Interviewer: A tryptophan sits on a strand of our target, the ribosomal silencing factor RsfS from a Planctomycetota bacterium, with hydrophobic and acidic side chains nearby.

The target is: MCQCYCCHSSSNSTSKFRLKATNNKENARALALGLAHEAFRLKGENIRALDVSDFLYITDYFVIITAQSMRQTKAIAEALQITAKELTSSKGVIEGKASSSWLLADFGSVVVHVLTEESREFYDLDVLWDDAEELQLPDAE

The starting minibinder is: QSEEEEREREKRLKKIRLLIILQRRRKLFERRVRELRASGAPVSEIIEAAEKFMAFKKKMIDEYNAL

Predicted complex (target, then binder):
Amino acid sequence: MCQCYCCHSSSNSTSKFRLKATNNKENARALALGLAHEAFRLKGENIRALDVSDFLYITDYFVIITAQSMRQTKAIAEALQITAKELTSSKGVIEGKASSSWLLADFGSVVVHVLTEESREFYDLDVLWDDAEELQLPDAE
Amino acid sequence: QSEEEEREREKRLKKIRLLIILQRRRKLFERRVRELRASGAPVSEIIEAAEKFMAFKKKMIDEYNAL
């Protein structure tokens, strides 16, 4: 029940062609970019989207976001659940709620990391995946 | 049903976290070895660093498999 089944556009389209199977990777990429865009609107900093599909078989993309405070990590992660539900009909799952310095949000094909600056530096996530392809975020251009 | 799905996703996220921590420690270990070689340190120091990393790796793999 993936890309086109939940689309309201098919009910609004003047052309109702059969839905083609789409590249799940392309849908994952769009989700990663959408979540990154929303994180930017929420004042997340140093936002990067990385294609980890060749290194981690359990997801396709990481989105890494620096939050300005522990309170903001929770606020960003919870807001992204709302965005994910709008984009995919699933709000995902947040892990690490007991620790506000590094939260993970699982949206299936995209896993979002929201960290304080200190935690991001300590875990060095940016360097761990230095061979991964980085997506070009819309606001970077 | 939704509680069981949430629990499975939490296990998945805990596994992802363990993999990241392990990879972080691997990179630190590799850097330490390069530093020891550059300084001319005795091979015994490189062996000690490798033993510490392998013990940590075993601990992380055991934790991962227990999830």
């Amino acid at each position: 029940m993936c890309q086109c089944y939940c689309c309201h556009s098919s009910s609004n389209s003047t052309s109702k062609f059969r839905l083609k199977a789409t590249n799940n990777k392309e849908n994952a990429r769009a989700l990663a970019l959408g979540l990154a865009h929303e994180a930017f609107r929420l004042k997340g900093e140093n936002i990067r989207a990385l294609d980890v599909s060749d290194f981690l078989y359990i997801t396709d993309y990481f989105v890494i976001i620096t939050a300005q405070s522990m309170r903001q990590t929770k606020a960003i992660a919870e807001a992204l659940q709302i965005t994910a539900k709008e984009l995919t009909s699933s709000k995902g799952v947040i892990e690490g709620k007991a620790s506000s310095s590094w939260l993970l949000a699982d949206f299936g094909s995209v896993v979002v990391h929201v960290l304080t600056e200190e935690s991001r530096e300590f875990y060095d996530l940016d360097v761990l995946w230095d061979d991964a392809e980085e997506l070009q975020l819309p606001d970077a251009e | 049903q939704s509680e069981e799905e949430e629990r499975e996703r939490e296990k998945r996220l805990k596994k992802i976290r363990l993999l990241i921590i392990l990879q972080r420690r691997r990179k630190l270990f590799e850097r330490r070895v390069r530093e020891l070689r550059a300084s001319g340190a005795p091979v015994s120091e490189i062996i000690e660093a490798a033993e510490k990393f392998m013990a940590f790796k075993k601990k992380m793999i055991d934790e991962y498999n227990a999830l």

Designer: Every structure and outcome here comes from computation, not experiment. Each step mutates the best binder so far, the reference. The start has no reliably predicted binding position.

Interviewer: Does the R9->L + R12->K variant hold the target more tightly?

Designer: Seemingly not; its predicted grip loosens. Both mutations are in the binder's first helix, but neither version docks convincingly, so contacts cannot explain it.

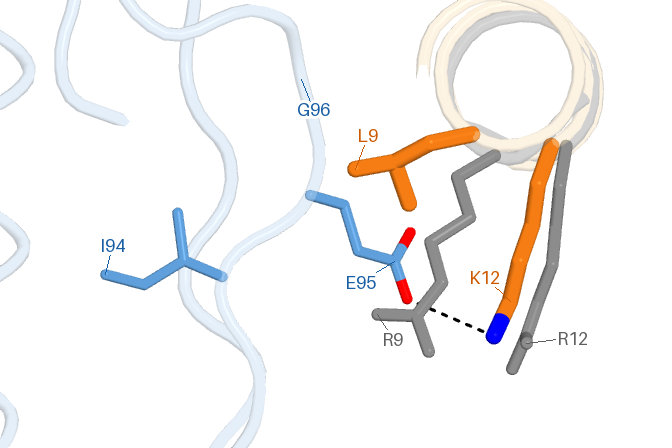
R9->L + R12->K near target I94, E95 and G96, with the old binder laid onto the new pose, old side chains gray, new ones orange and target residues blue. In every panel, a dashed line is a polar contact in that particular model; the description keeps to bonds found in a majority of the models.

Interviewer: Judge R24->I: does binding drop?

Designer: Yes, it is predicted to drop. A branched hydrocarbon replaces a charge on the same helix, and the placement remains uncertain. The start stays the reference.

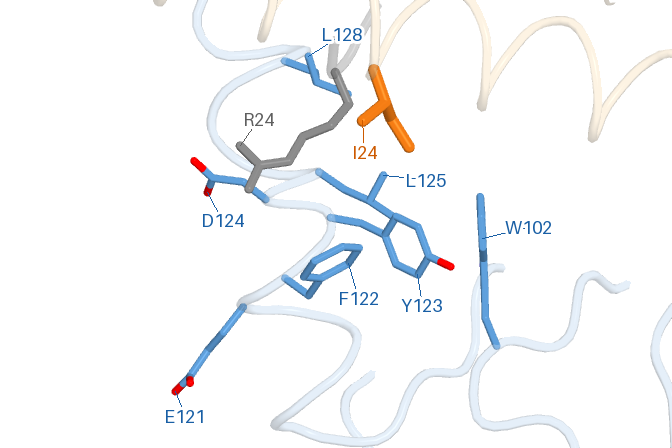
R24->I near target W102, F122, Y123 and L128.

Interviewer: Tell me if E6->K + R9->Q compromises binding.

Designer: It doesn't; it greatly strengthens predicted binding and becomes the reference. A credible complex emerges, with binder Q9 against target V93, while K6 makes no lasting contact. Since the mutations arrive together, neither can claim the gain.

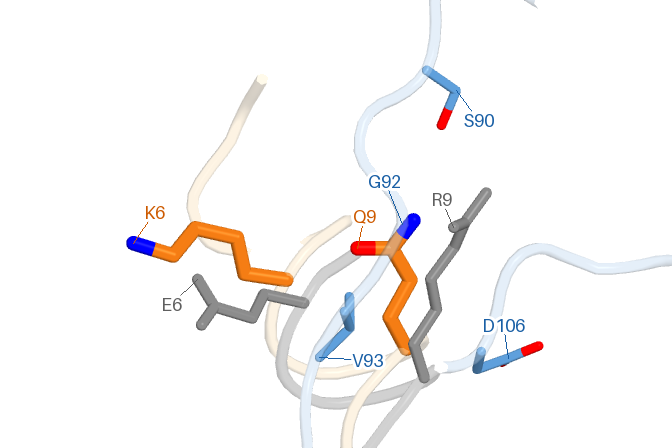
E6->K + R9->Q near target G92, V93 and D106.

Interviewer: Does R17->A + I20->L leave the target bound more firmly than the reference does?

Designer: No, far less firmly in the prediction. Binder R17 forms a salt bridge with target E95 and lies against W102 and L104, while binder I20 meets target F62 and W102. Alanine removes the charge and leucine moves the branch point; either might explain why the docking becomes unreliable.

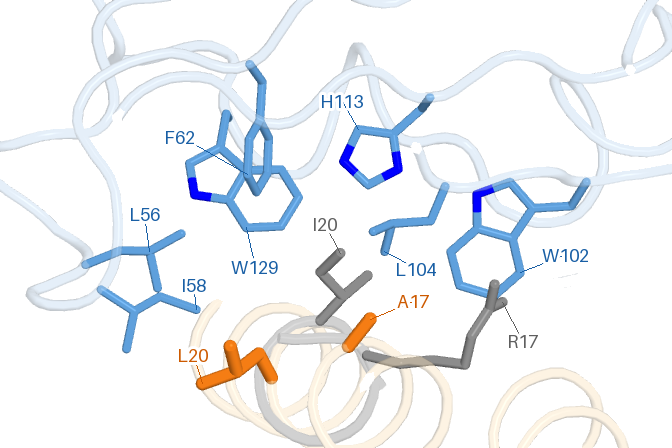
R17->A + I20->L near target F62, W102 and L104.

Interviewer: Classify Y64->N: affinity-enhancing, affinity-reducing or neutral?

Designer: Strongly affinity-reducing, as modelled, with no dependable placement. Y64, on the binder's second helix, only grazes target I58, which hardly accounts for that. Perhaps the ring supports the binder's own fold.

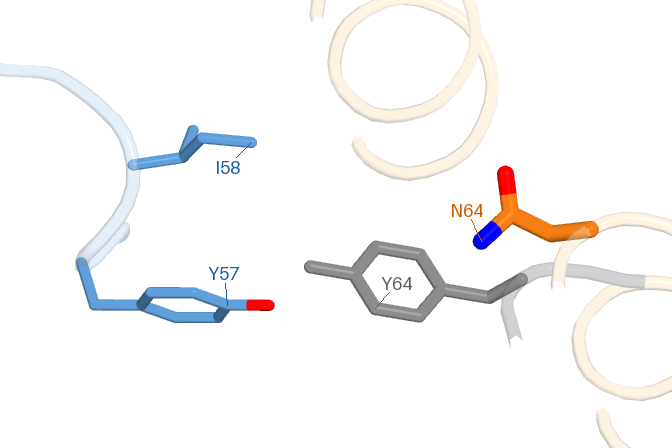
Y64->N near target Y57 and I58, with the variant laid onto the earlier pose.

Interviewer: Is binding worse or better with I20->R + R24->D?

Designer: Much worse, by prediction, and the arrangement becomes uncertain. Binder R24 hydrogen-bonds to the backbone of target F122 and rests against F122, Y123 and L128. Aspartate lacks that reach and cannot donate the bond, while arginine at binder position 20 brings charge to an aromatic patch. Both could hurt.

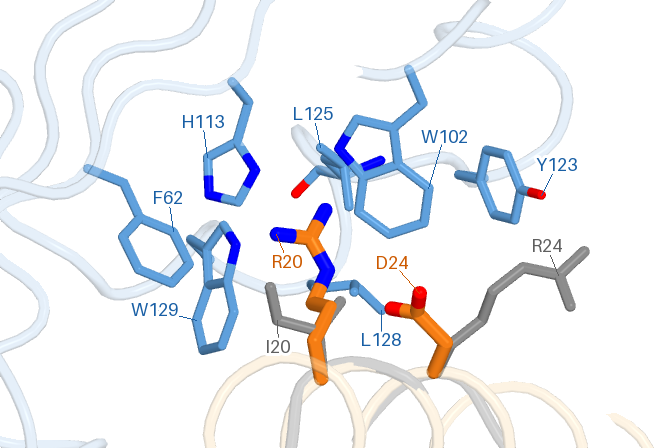
I20->R + R24->D near target F62, W102, Y123 and L128, with the variant laid onto the earlier pose.

Interviewer: Does I16->V + Q23->G give a tighter hold?

Designer: Seemingly not; the modelled grip loosens sharply, leaving no clear docking. Binder I16 nestles among target I58, L104 and V111, and binder Q23 lies on target L128 and W129. Both mutations remove packing surface, and glycine may also weaken the helix.

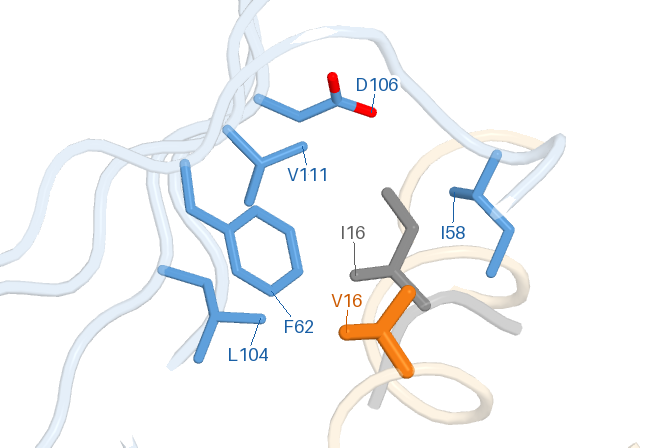
I16->V near target I58, F62, L104 and V111.

Interviewer: With R24->W, does binding drop?

Designer: Yes, steeply in the prediction, and the placement turns doubtful. Tryptophan might seem suited to target F122 and Y123, but a rigid ring probably cannot copy arginine's way of lying along them while reaching the backbone.

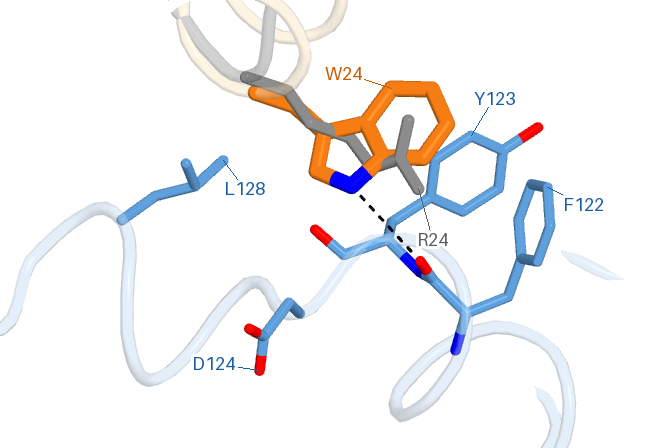
R24->W near target F122, Y123 and L128.

Interviewer: Does Q23->D compromise binding?

Designer: Yes, predicted binding is badly compromised, with no trustworthy complex. Shorter and charged, aspartate presumably covers target L128 and W129 less well than neutral glutamine does.

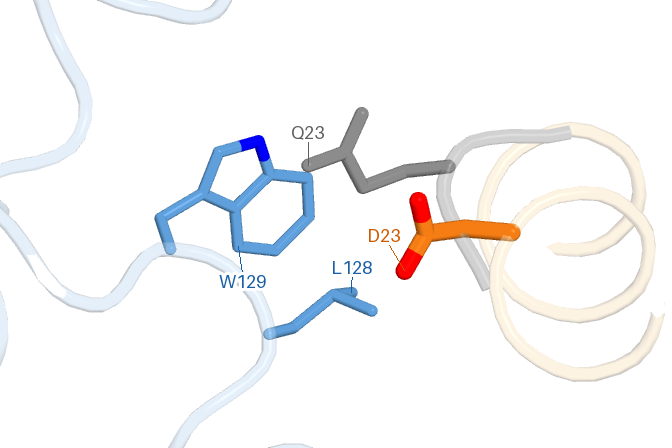
Q23->D near target L128 and W129.

Interviewer: I'm curious whether I20->V binds the target more firmly than the reference.

Designer: Yes, more firmly in the model, so it becomes the reference. Valine keeps isoleucine's contacts with target F62 and W102 and adds L125. The smaller side chain may let the helix settle more comfortably.

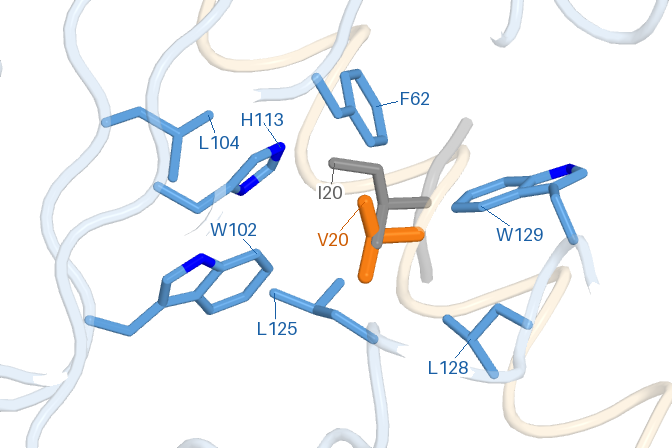
I20->V near target F62, W102 and L125.

Interviewer: How would you classify V20->M?

Designer: As strongly affinity-reducing in the prediction. Valine's fit against target F62, W102 and L125 gives way to uncertain docking. Methionine is hydrophobic too, but longer, which suggests that space here is limited.

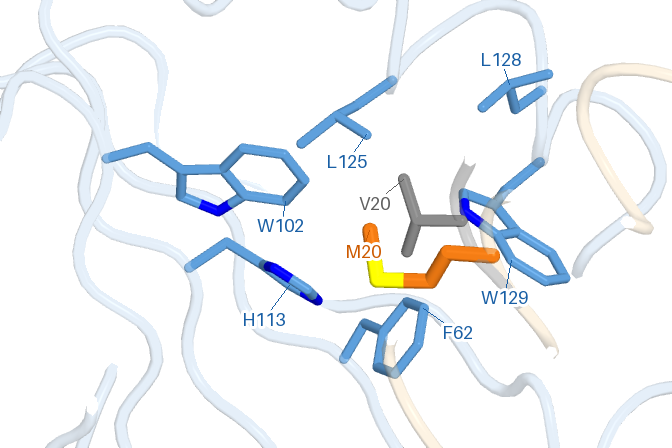
V20->M near target F62, W102 and L125.

Interviewer: Is binding worse or better with L13->V?

Designer: Better, as computed, and we carry it forward. Like leucine, valine touches target V93, L104 and D106, and it adds E95. Binder K14 also reaches target E95, and binder R17 gains a hydrogen bond to its backbone. Meanwhile binder K15 and L19 lose target I58 and L56, respectively, so the helix seems to shift toward the strand bearing E95.

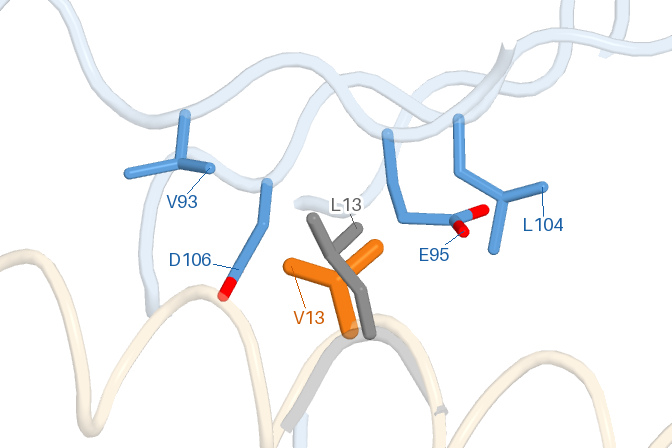
L13->V near target V93, E95, L104 and D106.

Interviewer: Does the Q9->K + I16->Y variant hold on more tightly?

Designer: Seemingly not; its predicted grip is far looser and its position unclear. In the reference, binder Q9 hydrogen-bonds to target D106, including its backbone, and binder I16 fits among target I58, F62, L104 and V111. Lysine may disturb those bonds, or tyrosine may crowd the hollow.

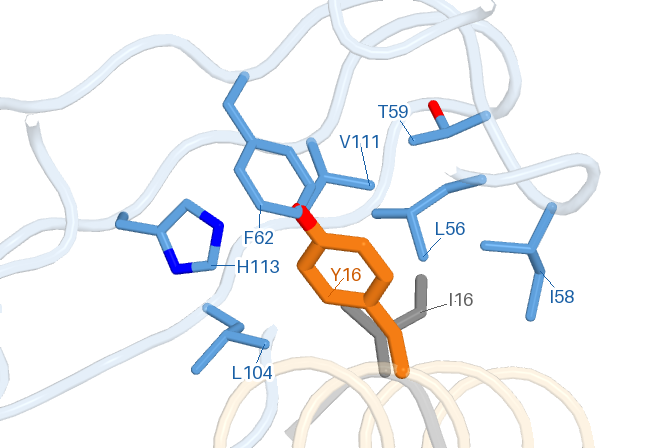
I16->Y near target I58, F62, L104 and V111, with the variant laid onto the earlier pose.

Interviewer: Judge V13->Y: does binding drop?

Designer: Yes, the model has it dropping. Tyrosine keeps target V93, E95 and D106 but loses L104. Binder Q9 loses its bond to the target's D106 backbone, and binder R12 and K14 come away from target G108 and E95. The bulky ring probably props the helix away.

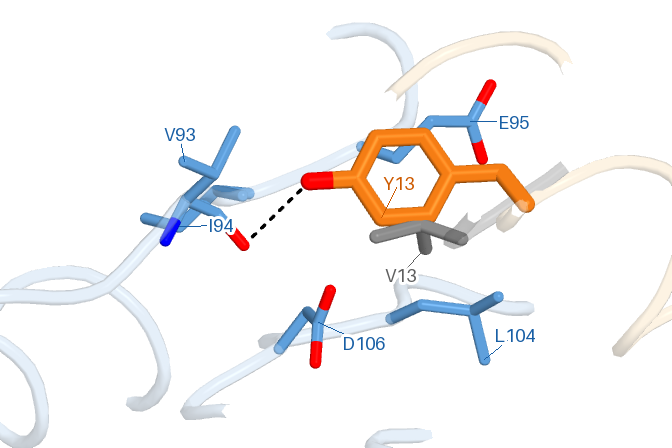
V13->Y near target V93, E95, L104 and D106.

Interviewer: Tell me if R17->K + K27->G compromises binding.

Designer: Yes, severely in the prediction, and no convincing placement remains. Besides its salt bridge, binder R17 hydrogen-bonds to the backbone at target E95 and W102. Lysine keeps the charge but lacks arginine's broad bonding tip. Glycine also erases binder K27's salt bridge with target D130 and its contact with L128, so the blame cannot be divided.

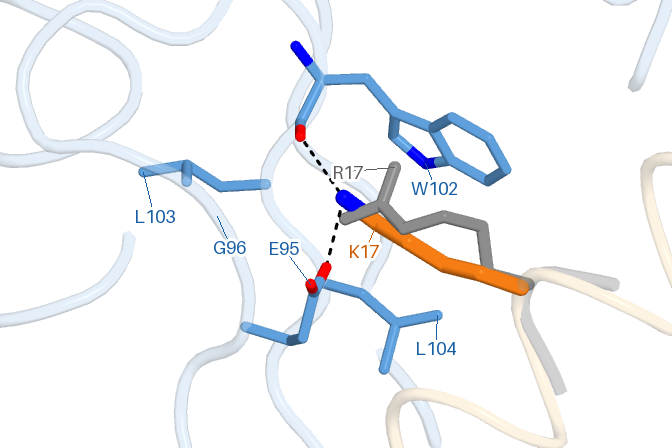
R17->K near target E95, W102 and L104.

Interviewer: Does R17->Y leave the target more firmly bound?

Designer: No, it is expected to bind far less firmly, with unreliable docking. Tyrosine offers a ring for target W102 but no charge for E95, and probably cannot reproduce arginine's backbone bonds.

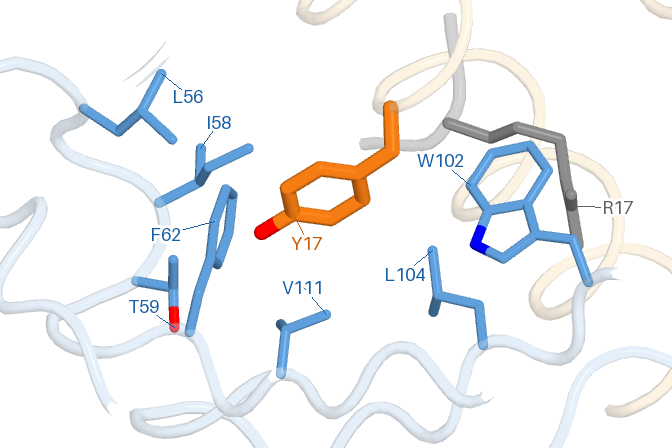
R17->Y near target F62, W102 and L104.

Interviewer: Classify the K6->L + I21->L variant.

Designer: Affinity-enhancing, by prediction, and it becomes the reference. Binder position 6 only brushes target V93 with either side chain. Binder L21 keeps isoleucine's contact with target W102 and adds Y123. That extra aromatic contact is a plausible cause, though neither mutation appears alone.

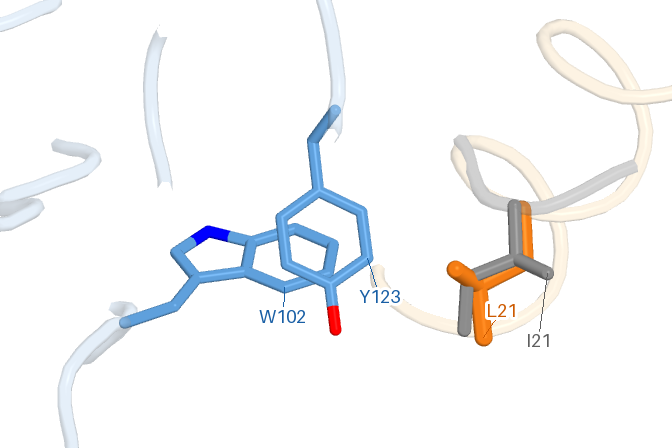
I21->L near target W102 and Y123.

Interviewer: Which design comes out best overall?

Designer: That last one, which combines E6->L + R9->Q + L13->V + I20->V + I21->L. It is predicted to bind far better than the start, through a confidently modelled interface.

Its sequence is: QSEEELREQEKRVKKIRLLVLLQRRRKLFERRVRELRASGAPVSEIIEAAEKFMAFKKKMIDEYNAL

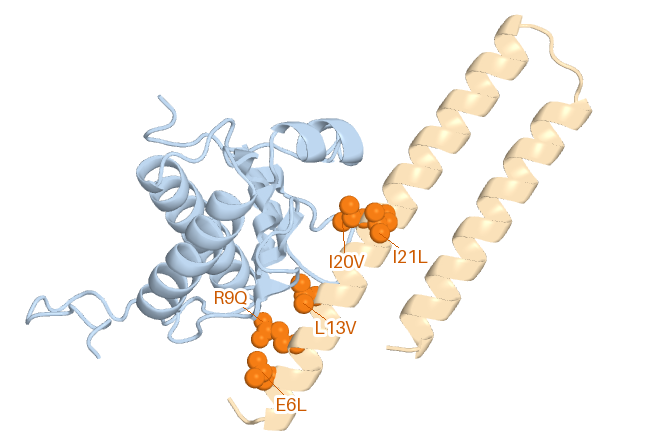
The final complex, with the target pale blue, the binder pale orange and side chains that differ from the start as orange spheres.

Interviewer: So what does this target want from a binder?

Designer: The predictions favor one helix with a compact hydrophobic center. Binder V13 sits by target L104, binder I16 among target I58, F62, L104 and V111, and binder V20 against target F62 and W102. Beside them, binder L21 spans target W102 and Y123.

Around that center they favor long polar side chains that both pack and bond. Binder R17 pairs with target E95, R24 reaches the target's F122 backbone, and Q23 covers target L128 and W129. In the final model, binder Q9 and R12 also engage target D106, and binder K27 pairs with target D130, although no step tests these alone.

The predictions argue against bulky or long side chains at binder positions 13 and 20, aromatic substitutes for R17 or R24, aspartate at 23, and asparagine in place of Y64, even though that tyrosine hardly meets the target.